A tyrosine near the end of the target's chain, set among greasy helical side chains, is the landmark of this binding site. The target is NIP7, a eukaryotic protein that helps build the 60S ribosomal subunit, and the binder is a 94-residue miniprotein.

Target sequence: MRQLTEEETKVVFEKLAGYIGRNISFLVDNKELPHVFRLQKDRVYYVPDHVAKLATSVARPNLMSLGICLGKFTKTGKFRLHITSLTVLAKHAKYKIWIKPNGEMPFLYGNHVLKAHVGKMSDDIPEHAGVIVFAMNDVPLGFGVSAKSTSESRNMQPTGIVAFRQADIGEYLRDEDTLFT

Starting binder: MSKEEELVELLKEYIILLPEGVPVKDENGKEIRLQGLPQVVVGDGSDEARVKVLAEILGKENEESIRKFFKKKRKIHDEAKKLYEELKEERKRQ

Predicted starting complex, target first:
């Protein structure tokens, strides 16, 4: 594991800021427990600083990763958030959509968020903004990108798409091998 | 409660478990919680191999706490996976 370069940090932070905005400062200066960002191969990890230091004393062939995988870089140098980042994103979410119970299974199978399934949403979501998707009891289910603004979404037909799914917790069941290898 | 509702509740429990983290003791004996449990070298890919590597990093006194976390996580995941596959098969008939 190594530190990110300035350019790598910028790409990662721009992607995180799409979902958590200026709350990224709480990740950089985590007052609960100091954390660092580390790159291993093409994946970015968010890891407690003292754990990262301890891990440098372990034989490297036995340690491929440690901490929360935020996502990975693509071959073109862009950064893609993975579902494993959900706990970080949900804690600091800027824009939220809560879906009704009848919308939970469609979302967990990888479908987009339909208007008919929305219980409530943040008042001020811009079009094409990062959103965290919650169950009505505030349990995070995944994240996506708003298809339309909040005001436009409220006037949408029931079959209209309110948010495009980017990741959902069903991936822990469908894609387990790719999440951890 | 339907199978779909059971699956959703298991996944919700799974996702709550991740933020709770693993209770471990630091060098002063103080209990802390480590969130975002770890992806480690996948030799044979077993949870026991992961537990052993993490105990080497975090201190061997934490091995049982780490093992308990992996057992709980694995149990919830396996139950959810079983229901997911059953529901997937049922949908193919429709």

Nothing here is measured in a lab: every structure and every outcome is a computed prediction. Each step changes the binder and compares it with the reference, the best design so far, which at first is the starting binder.

## Step 1: Position 57

Binder Ile57, in helix 2, rests against target Leu54, Ala55 and Val58. Does Ile57→Gln make a better binder than the reference?

Prediction: No, they are on par. The glutamine trades those nonpolar contacts for a hydrogen bond to target Ser57, which may offset the loss.

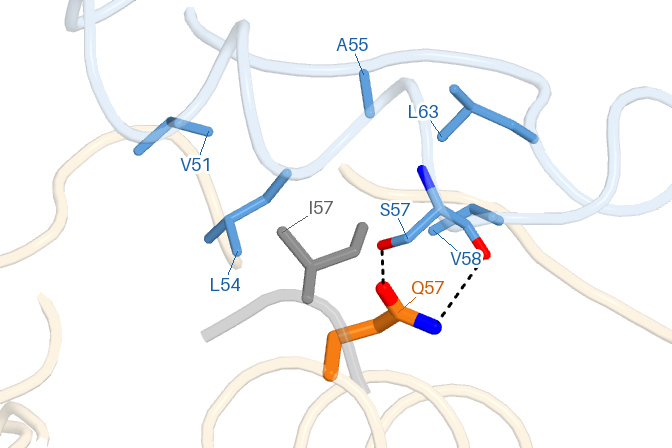
Ile57→Gln, with the old side chain gray, the new one orange, and target residues including Leu54 and Ser57 blue. Here and below, any dashes link polar atoms that lie close in one sampled model; the description keeps to bonds found in a majority of the models.

## Step 2: Positions 4 and 39

Binder Glu4, in helix 1, touches target Met105, while loop residue Gln39 hydrogen-bonds to target Ser65 and meets Phe180. Should we worry about Glu4→Ile/Gln39→Leu?

Prediction: No, binding seems unaffected. Ile4 keeps Met105, and Leu39 moves onto target Leu66 and Gly67, perhaps replacing hydrogen bonding with packing.

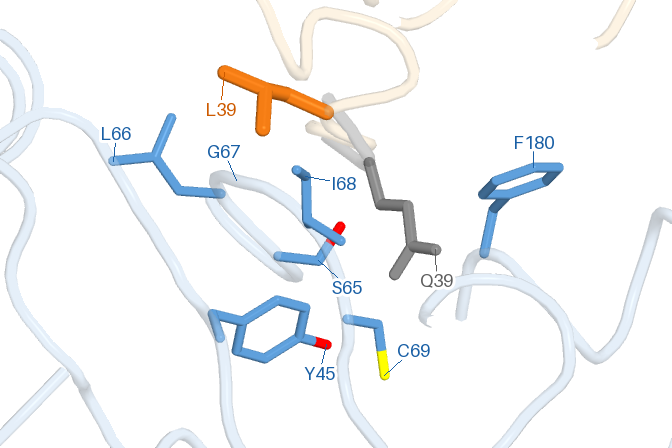
Gln39→Leu beside target Ser65, Leu66 and Gly67.

## Step 3: Positions 16, 34 and 36

Binder Ile16 (helix 1) contacts target Val139, Leu34 (strand 2) contacts target Val51, and loop residue Gly36 grazes target Gly67 and Ile68. Is binding enhanced by Ile16→Trp/Leu34→Trp/Gly36→Val?

Prediction: No, it is essentially unaltered. Trp16 stays on Val139, while Trp34 and Val36 find no lasting partner, so the added bulk apparently goes unused.

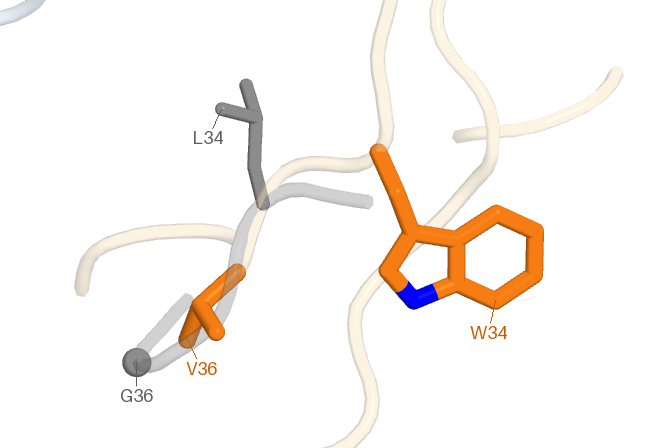
Leu34→Trp/Gly36→Val, with the old binder overlaid on the new pose and no target residue near enough to draw.

## Step 4: Positions 12, 42 and 84

Binder Lys12 (helix 1) forms a salt bridge with target Glu104 and touches Val139. The binder's loop residue Val42 has no regular partner, and its Tyr84 (helix 3) lies against target Tyr109, Leu173 and Arg174. Does Lys12→Tyr/Val42→Tyr/Tyr84→Ile make a better binder?

Prediction: No, a far poorer one. Tyr42 reaches target Arg60, Asn62 and Leu63, but Tyr12 keeps only Val139 and Ile84 only Leu173. Binder His77 and Lys81 also lose hydrogen bonds to the target backbone. Helix 3 may be seated less well, though no single change can be blamed.

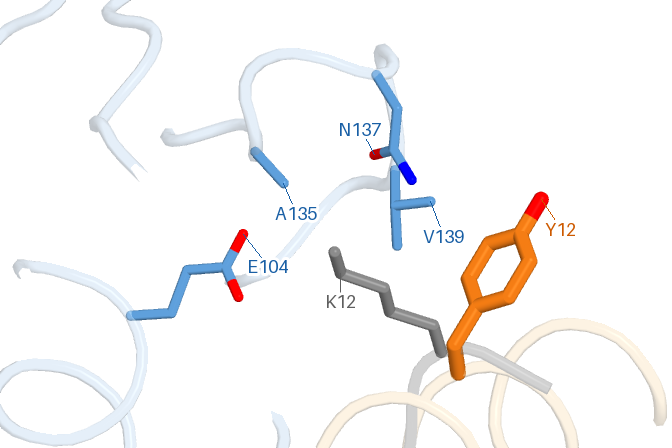
Lys12→Tyr beside target Glu104 and Val139.

## Step 5: Position 4

Binder Glu4 leans on target Met105. Might the charge reversal Glu4→Lys damage binding?

Prediction: No, it seems to leave binding alone. Lysine touches Met105 as glutamate and isoleucine do, suggesting that this contact uses the side chain's carbons, whatever its charge.

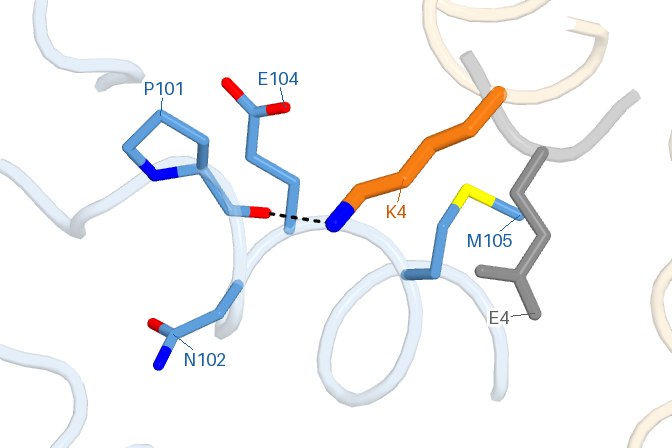
Glu4→Lys beside target Glu104 and Met105.

## Step 6: Positions 35, 58 and 91

Binder Gln35 (loop) brushes target Ile68, Leu58 (helix 2) meets target Val51, and Arg91 (helix 3) meets target Tyr109. Does Gln35→Glu/Leu58→Arg/Arg91→Gln enhance binding?

Prediction: No, it stays much the same. Glu35 sits near the like-charged target Glu32, Arg58 only grazes target His50, and Gln91 disengages. New backbone hydrogen bonds from binder Val41 and Gly43 to target Ser65 and Asn62 may compensate.

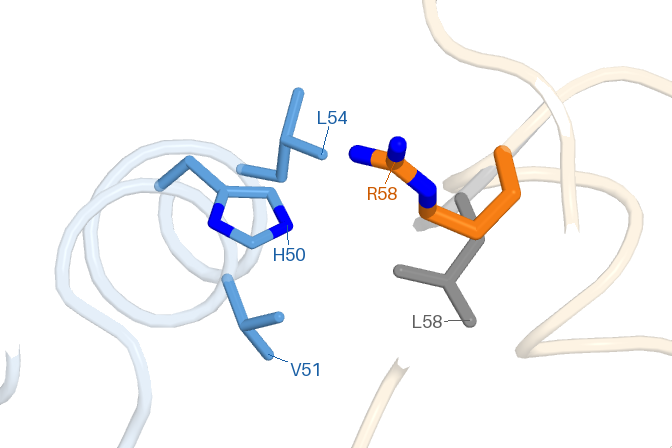
Leu58→Arg beside target His50, Val51 and Leu54.

## Step 7: Position 15

Binder Ile15, in helix 1, nestles among target Leu86, Ile169 and the landmark Tyr172. Is the Ile15→Phe version a better binder?

Prediction: No, the two are level. The ring keeps Leu86 and Ile169 and reaches target Thr87 and Pro140, but leaves Tyr172. This largely nonpolar patch seems roomy enough for either shape.

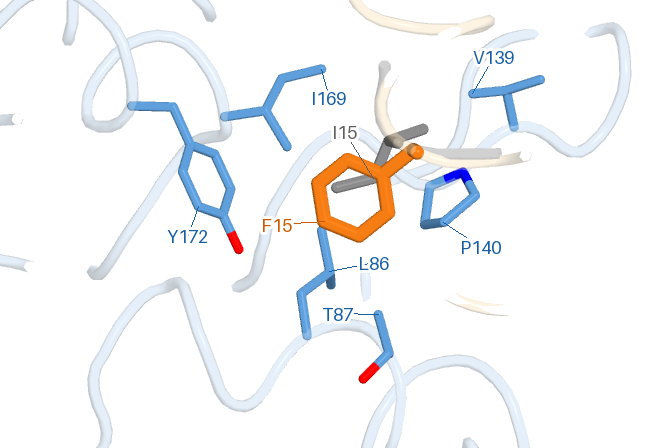
Ile15→Phe among target Leu86, Pro140, Ile169 and Tyr172.

## Step 8: Positions 12 and 15

Binder Lys12 pairs with target Glu104, and Ile15 occupies that same nonpolar patch. Is Lys12→Thr/Ile15→Leu cause for concern?

Prediction: No, binding appears to hold. Thr12 keeps target Val139 without the salt bridge, and Leu15 keeps target Ile169 and Tyr172 without Leu86. The bridge may be dispensable, or offset by new hydrogen bonds from binder Tyr84 to target Leu108 and Arg174.

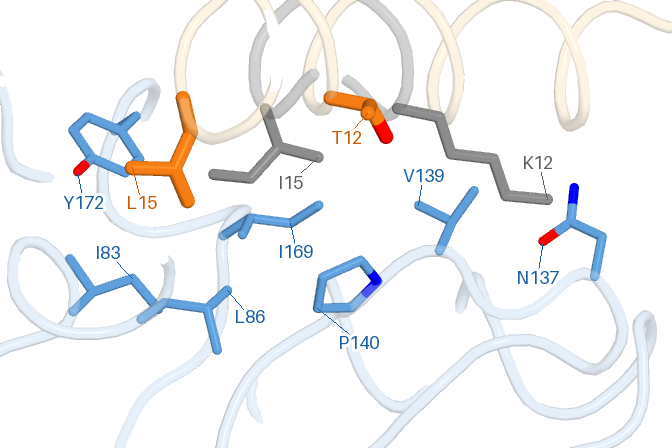
Lys12→Thr/Ile15→Leu beside target Val139, Ile169 and Tyr172.

## Step 9: Positions 15 and 39

Binder Ile15 touches target Leu86, Ile169 and Tyr172, while Gln39 holds target Ser65 and Phe180. Is binding enhanced by Ile15→Met/Gln39→Asn?

Prediction: Yes, and this variant becomes the reference. Met15 keeps Leu86 and Ile169. Asn39 retains the glutamine's contacts and adds a backbone hydrogen bond to target Met64, while binder Gln35 and Val40 settle onto target Ile68 and Leu63. The shorter amide may let the loop lie closer, although the two changes cannot be separated.

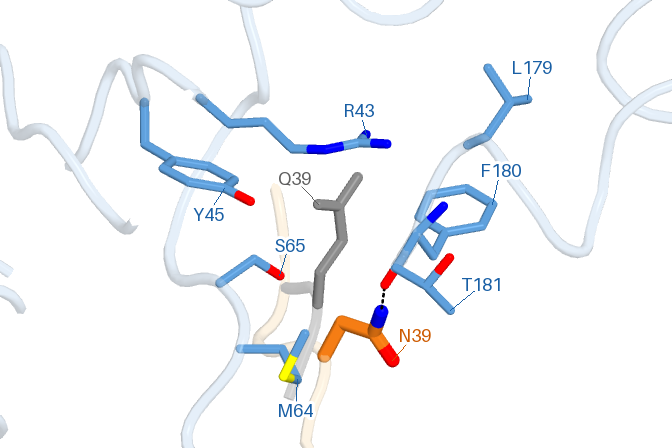
Gln39→Asn beside target Met64, Ser65 and Phe180.

## Step 10: Positions 7 and 84

Binder Leu7 (helix 1) contacts target Met105, and Tyr84 spans target Tyr109, Leu173 and Arg174. Does Leu7→Ile/Tyr84→Gln beat the new reference?

Prediction: No, they are comparable. Ile7 only skims Tyr109 and Leu173, and Gln84 keeps just Leu173. An aromatic ring at position 84 therefore seems optional.

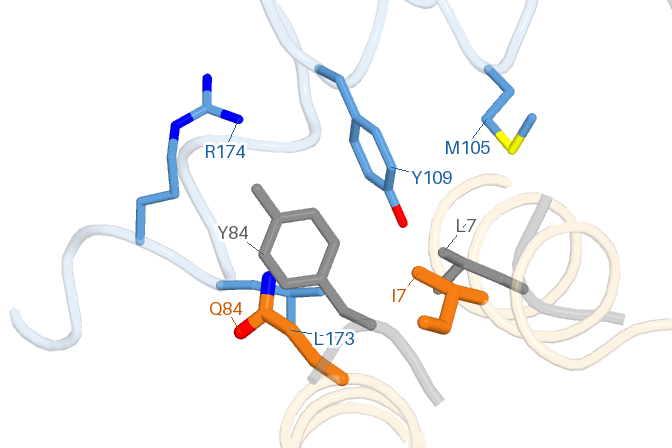
Leu7→Ile/Tyr84→Gln beside target Met105, Tyr109 and Leu173.

## Step 11: Position 42

In the binder's loop, Val42 now brushes target Asn62. Should we fear a loss from Val42→Ile?

Prediction: No, binding looks undisturbed. Isoleucine touches Asn62 just as lightly, so its extra carbon probably buries little.

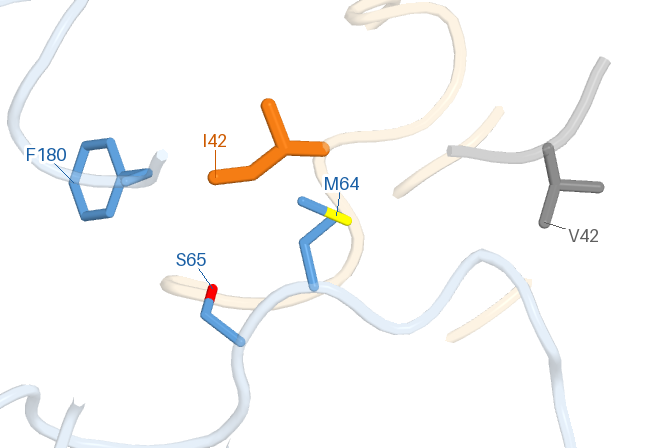
Val42→Ile near target Met64, Ser65 and Phe180, with the old binder overlaid on the new pose.

## Step 12: Position 91

Binder Arg91 lies against target Tyr109. Does Arg91→Glu strengthen binding?

Prediction: No, it is essentially unchanged. Glu91 has no stable partner, and binder Tyr84 also leaves Tyr109, which suggests that this target ring contributes little.

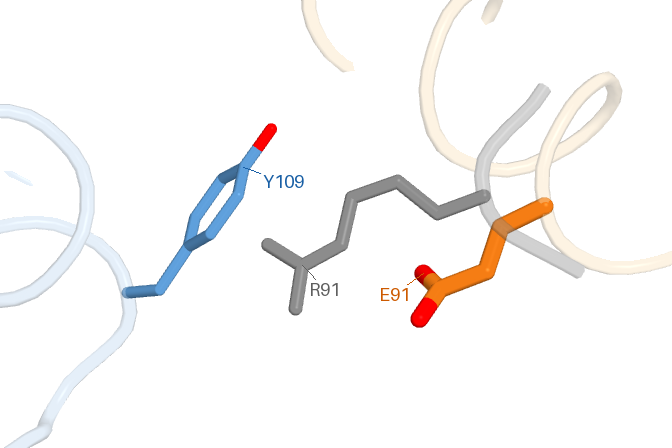
Arg91→Glu beside target Tyr109.

## Step 13: Positions 34 and 87

Binder Leu34 sits on target Pro48 and Val51, while Leu87 (helix 3) grazes target Met105 and Tyr109. Does Leu34→Trp/Leu87→Tyr give a better binder?

Prediction: No, a poorer one. Trp34 swaps Val51 for target Gly67, and Tyr87 engages Met105 and Tyr109 more fully. These contacts do not explain the decline, and Trp34 is tolerated in step 3, in different company.

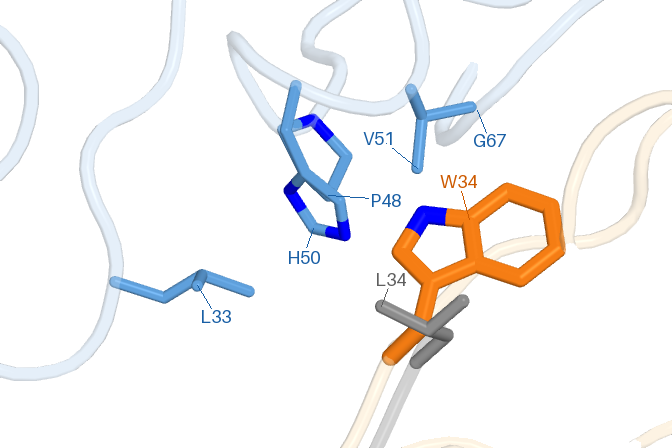
Leu34→Trp beside target Pro48, Val51 and Gly67.

## Step 14: Positions 56 and 91

Binder Glu56 (helix 2) has no consistent contact, and Arg91 touches target Tyr109. Could Glu56→Tyr/Arg91→Gln spoil binding?

Prediction: No, it seems to make no difference. Tyr56 finds no partner either, and Gln91 barely reaches Tyr109. Both positions appear peripheral.

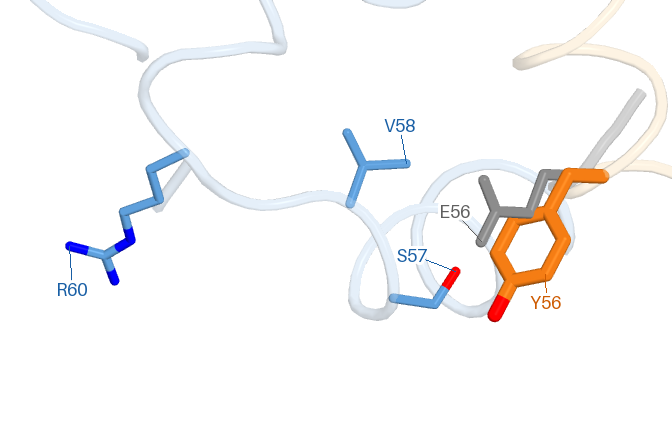
Glu56→Tyr near target Ser57, Val58 and Arg60.

## Step 15: Position 19

Binder Pro19, toward the end of helix 1, contacts target Thr87. Is binding enhanced by Pro19→Met?

Prediction: Yes, enhanced, and Met19 joins the reference. It keeps Thr87, while binder Met15 gains target Thr87 and Pro140. Replacing rigid proline with a flexible, helix-friendly residue plausibly lets this turn settle against the target.

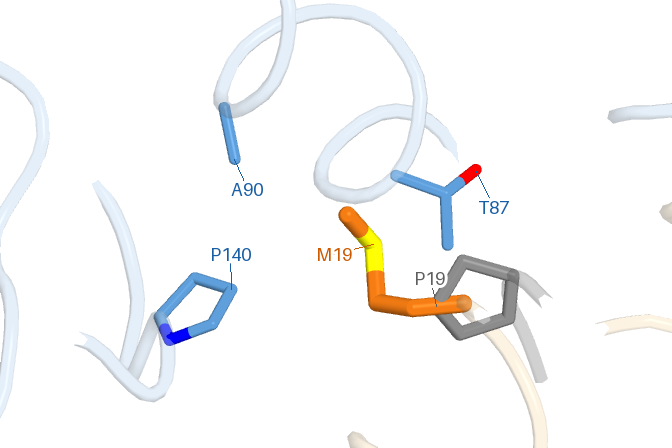
Pro19→Met beside target Thr87, Ala90 and Pro140.

## Step 16: Positions 15, 38 and 39

Binder Met15 touches target Leu86, Thr87, Val139, Pro140 and Ile169. In the binder's loop, Pro38 rests on target Leu66, and Asn39 pairs with the backbone of target Met64 and Ser65. Does Met15→Ile/Pro38→Glu/Asn39→Gln make a better binder?

Prediction: Yes, and it becomes the reference. Ile15 keeps Leu86 and Ile169, and binder Met19 picks up Pro140. Glu38 only brushes target Phe180, but Gln39 lies against target Ile68, Thr84 and Phe180 and hydrogen-bonds to the backbone of Cys69. Binder Val41 takes over the pairing with Met64 and Ser65.

Positions 15 and 39 are back to their starting residues, so removing the proline may be what lets the loop shift, though that change is not tested alone.

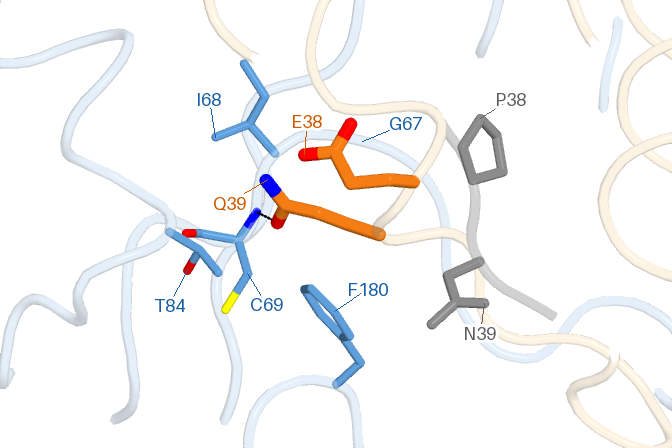
Pro38→Glu/Asn39→Gln near target Ile68, Cys69 and Phe180, with the old binder overlaid on the new pose.

## Step 17: Positions 16, 34 and 36

Binder Ile16 contacts target Val139, Leu34 now only skims the area around target Pro48 and Val51, and Gly36 grazes target Gly67 and Ile68. Should we worry about Ile16→Trp/Leu34→Met/Gly36→Ser?

Prediction: Yes, binding is expected to worsen. Trp16 barely reaches target Asp138 and Val139, Met34 and Ser36 have no lasting partners, and binder Gln39 loses target Ile68 and Cys69. Similar changes are tolerated in step 3, so the shifted loop may be more easily disturbed.

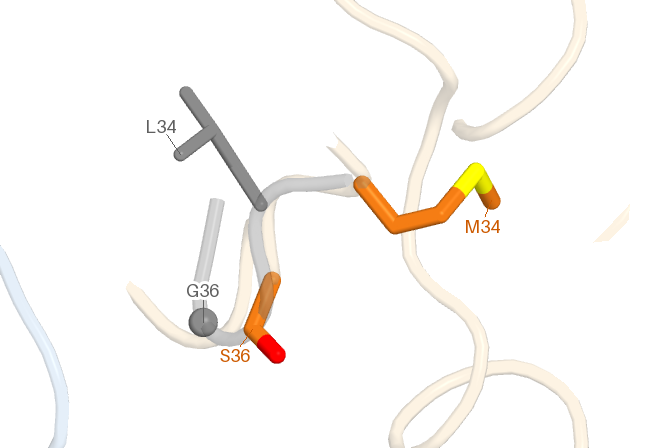
Leu34→Met/Gly36→Ser, with the old binder overlaid on the new pose and no target residue near enough to draw.

## What this target wants

The best design comes from step 16. It differs from the start only by Pro19→Met/Pro38→Glu, yet is predicted to bind far better, with a confidently modelled interface.

Final binder: MSKEEELVELLKEYIILLMEGVPVKDENGKEIRLQGLEQVVVGDGSDEARVKVLAEILGKENEESIRKFFKKKRKIHDEAKKLYEELKEERKRQ

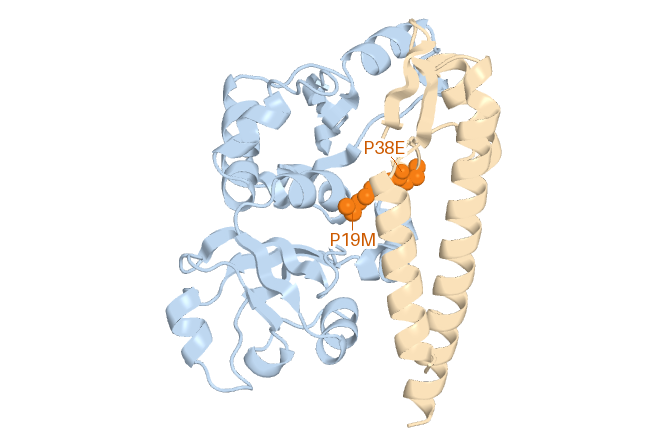
The final complex, with the target pale blue, the binder pale orange and side chains that differ from the start as orange spheres.

The predictions favor a nonpolar face on binder helix 1, with Leu11, Tyr14, Ile15, Ile16 and Leu18 covering target Leu86, Val139, Ile169, Tyr172 and Leu173. Position 15 accepts several hydrophobic shapes, and methionine over proline at 19 is the only gain traced to a single change.

They also favor a binder loop with Glu38, an amide at 39, and backbone hydrogen bonds from Val41 and Gly43 to target Met64, Ser65 and Asn62. On helix 3, the best design uses polar His77 and positive Lys81 to hold target Glu176, with Ala80 and Tyr84 against target Leu173.

Binder positions 4, 56, 57 and 91 appear tolerant of the changes tried. The predictions argue against combinations that strip helix 3 of its hydrogen bonds to the target backbone or pull Gln39 from its seat, and they show no reward for extra aromatic bulk at binder positions 16, 34 or 87.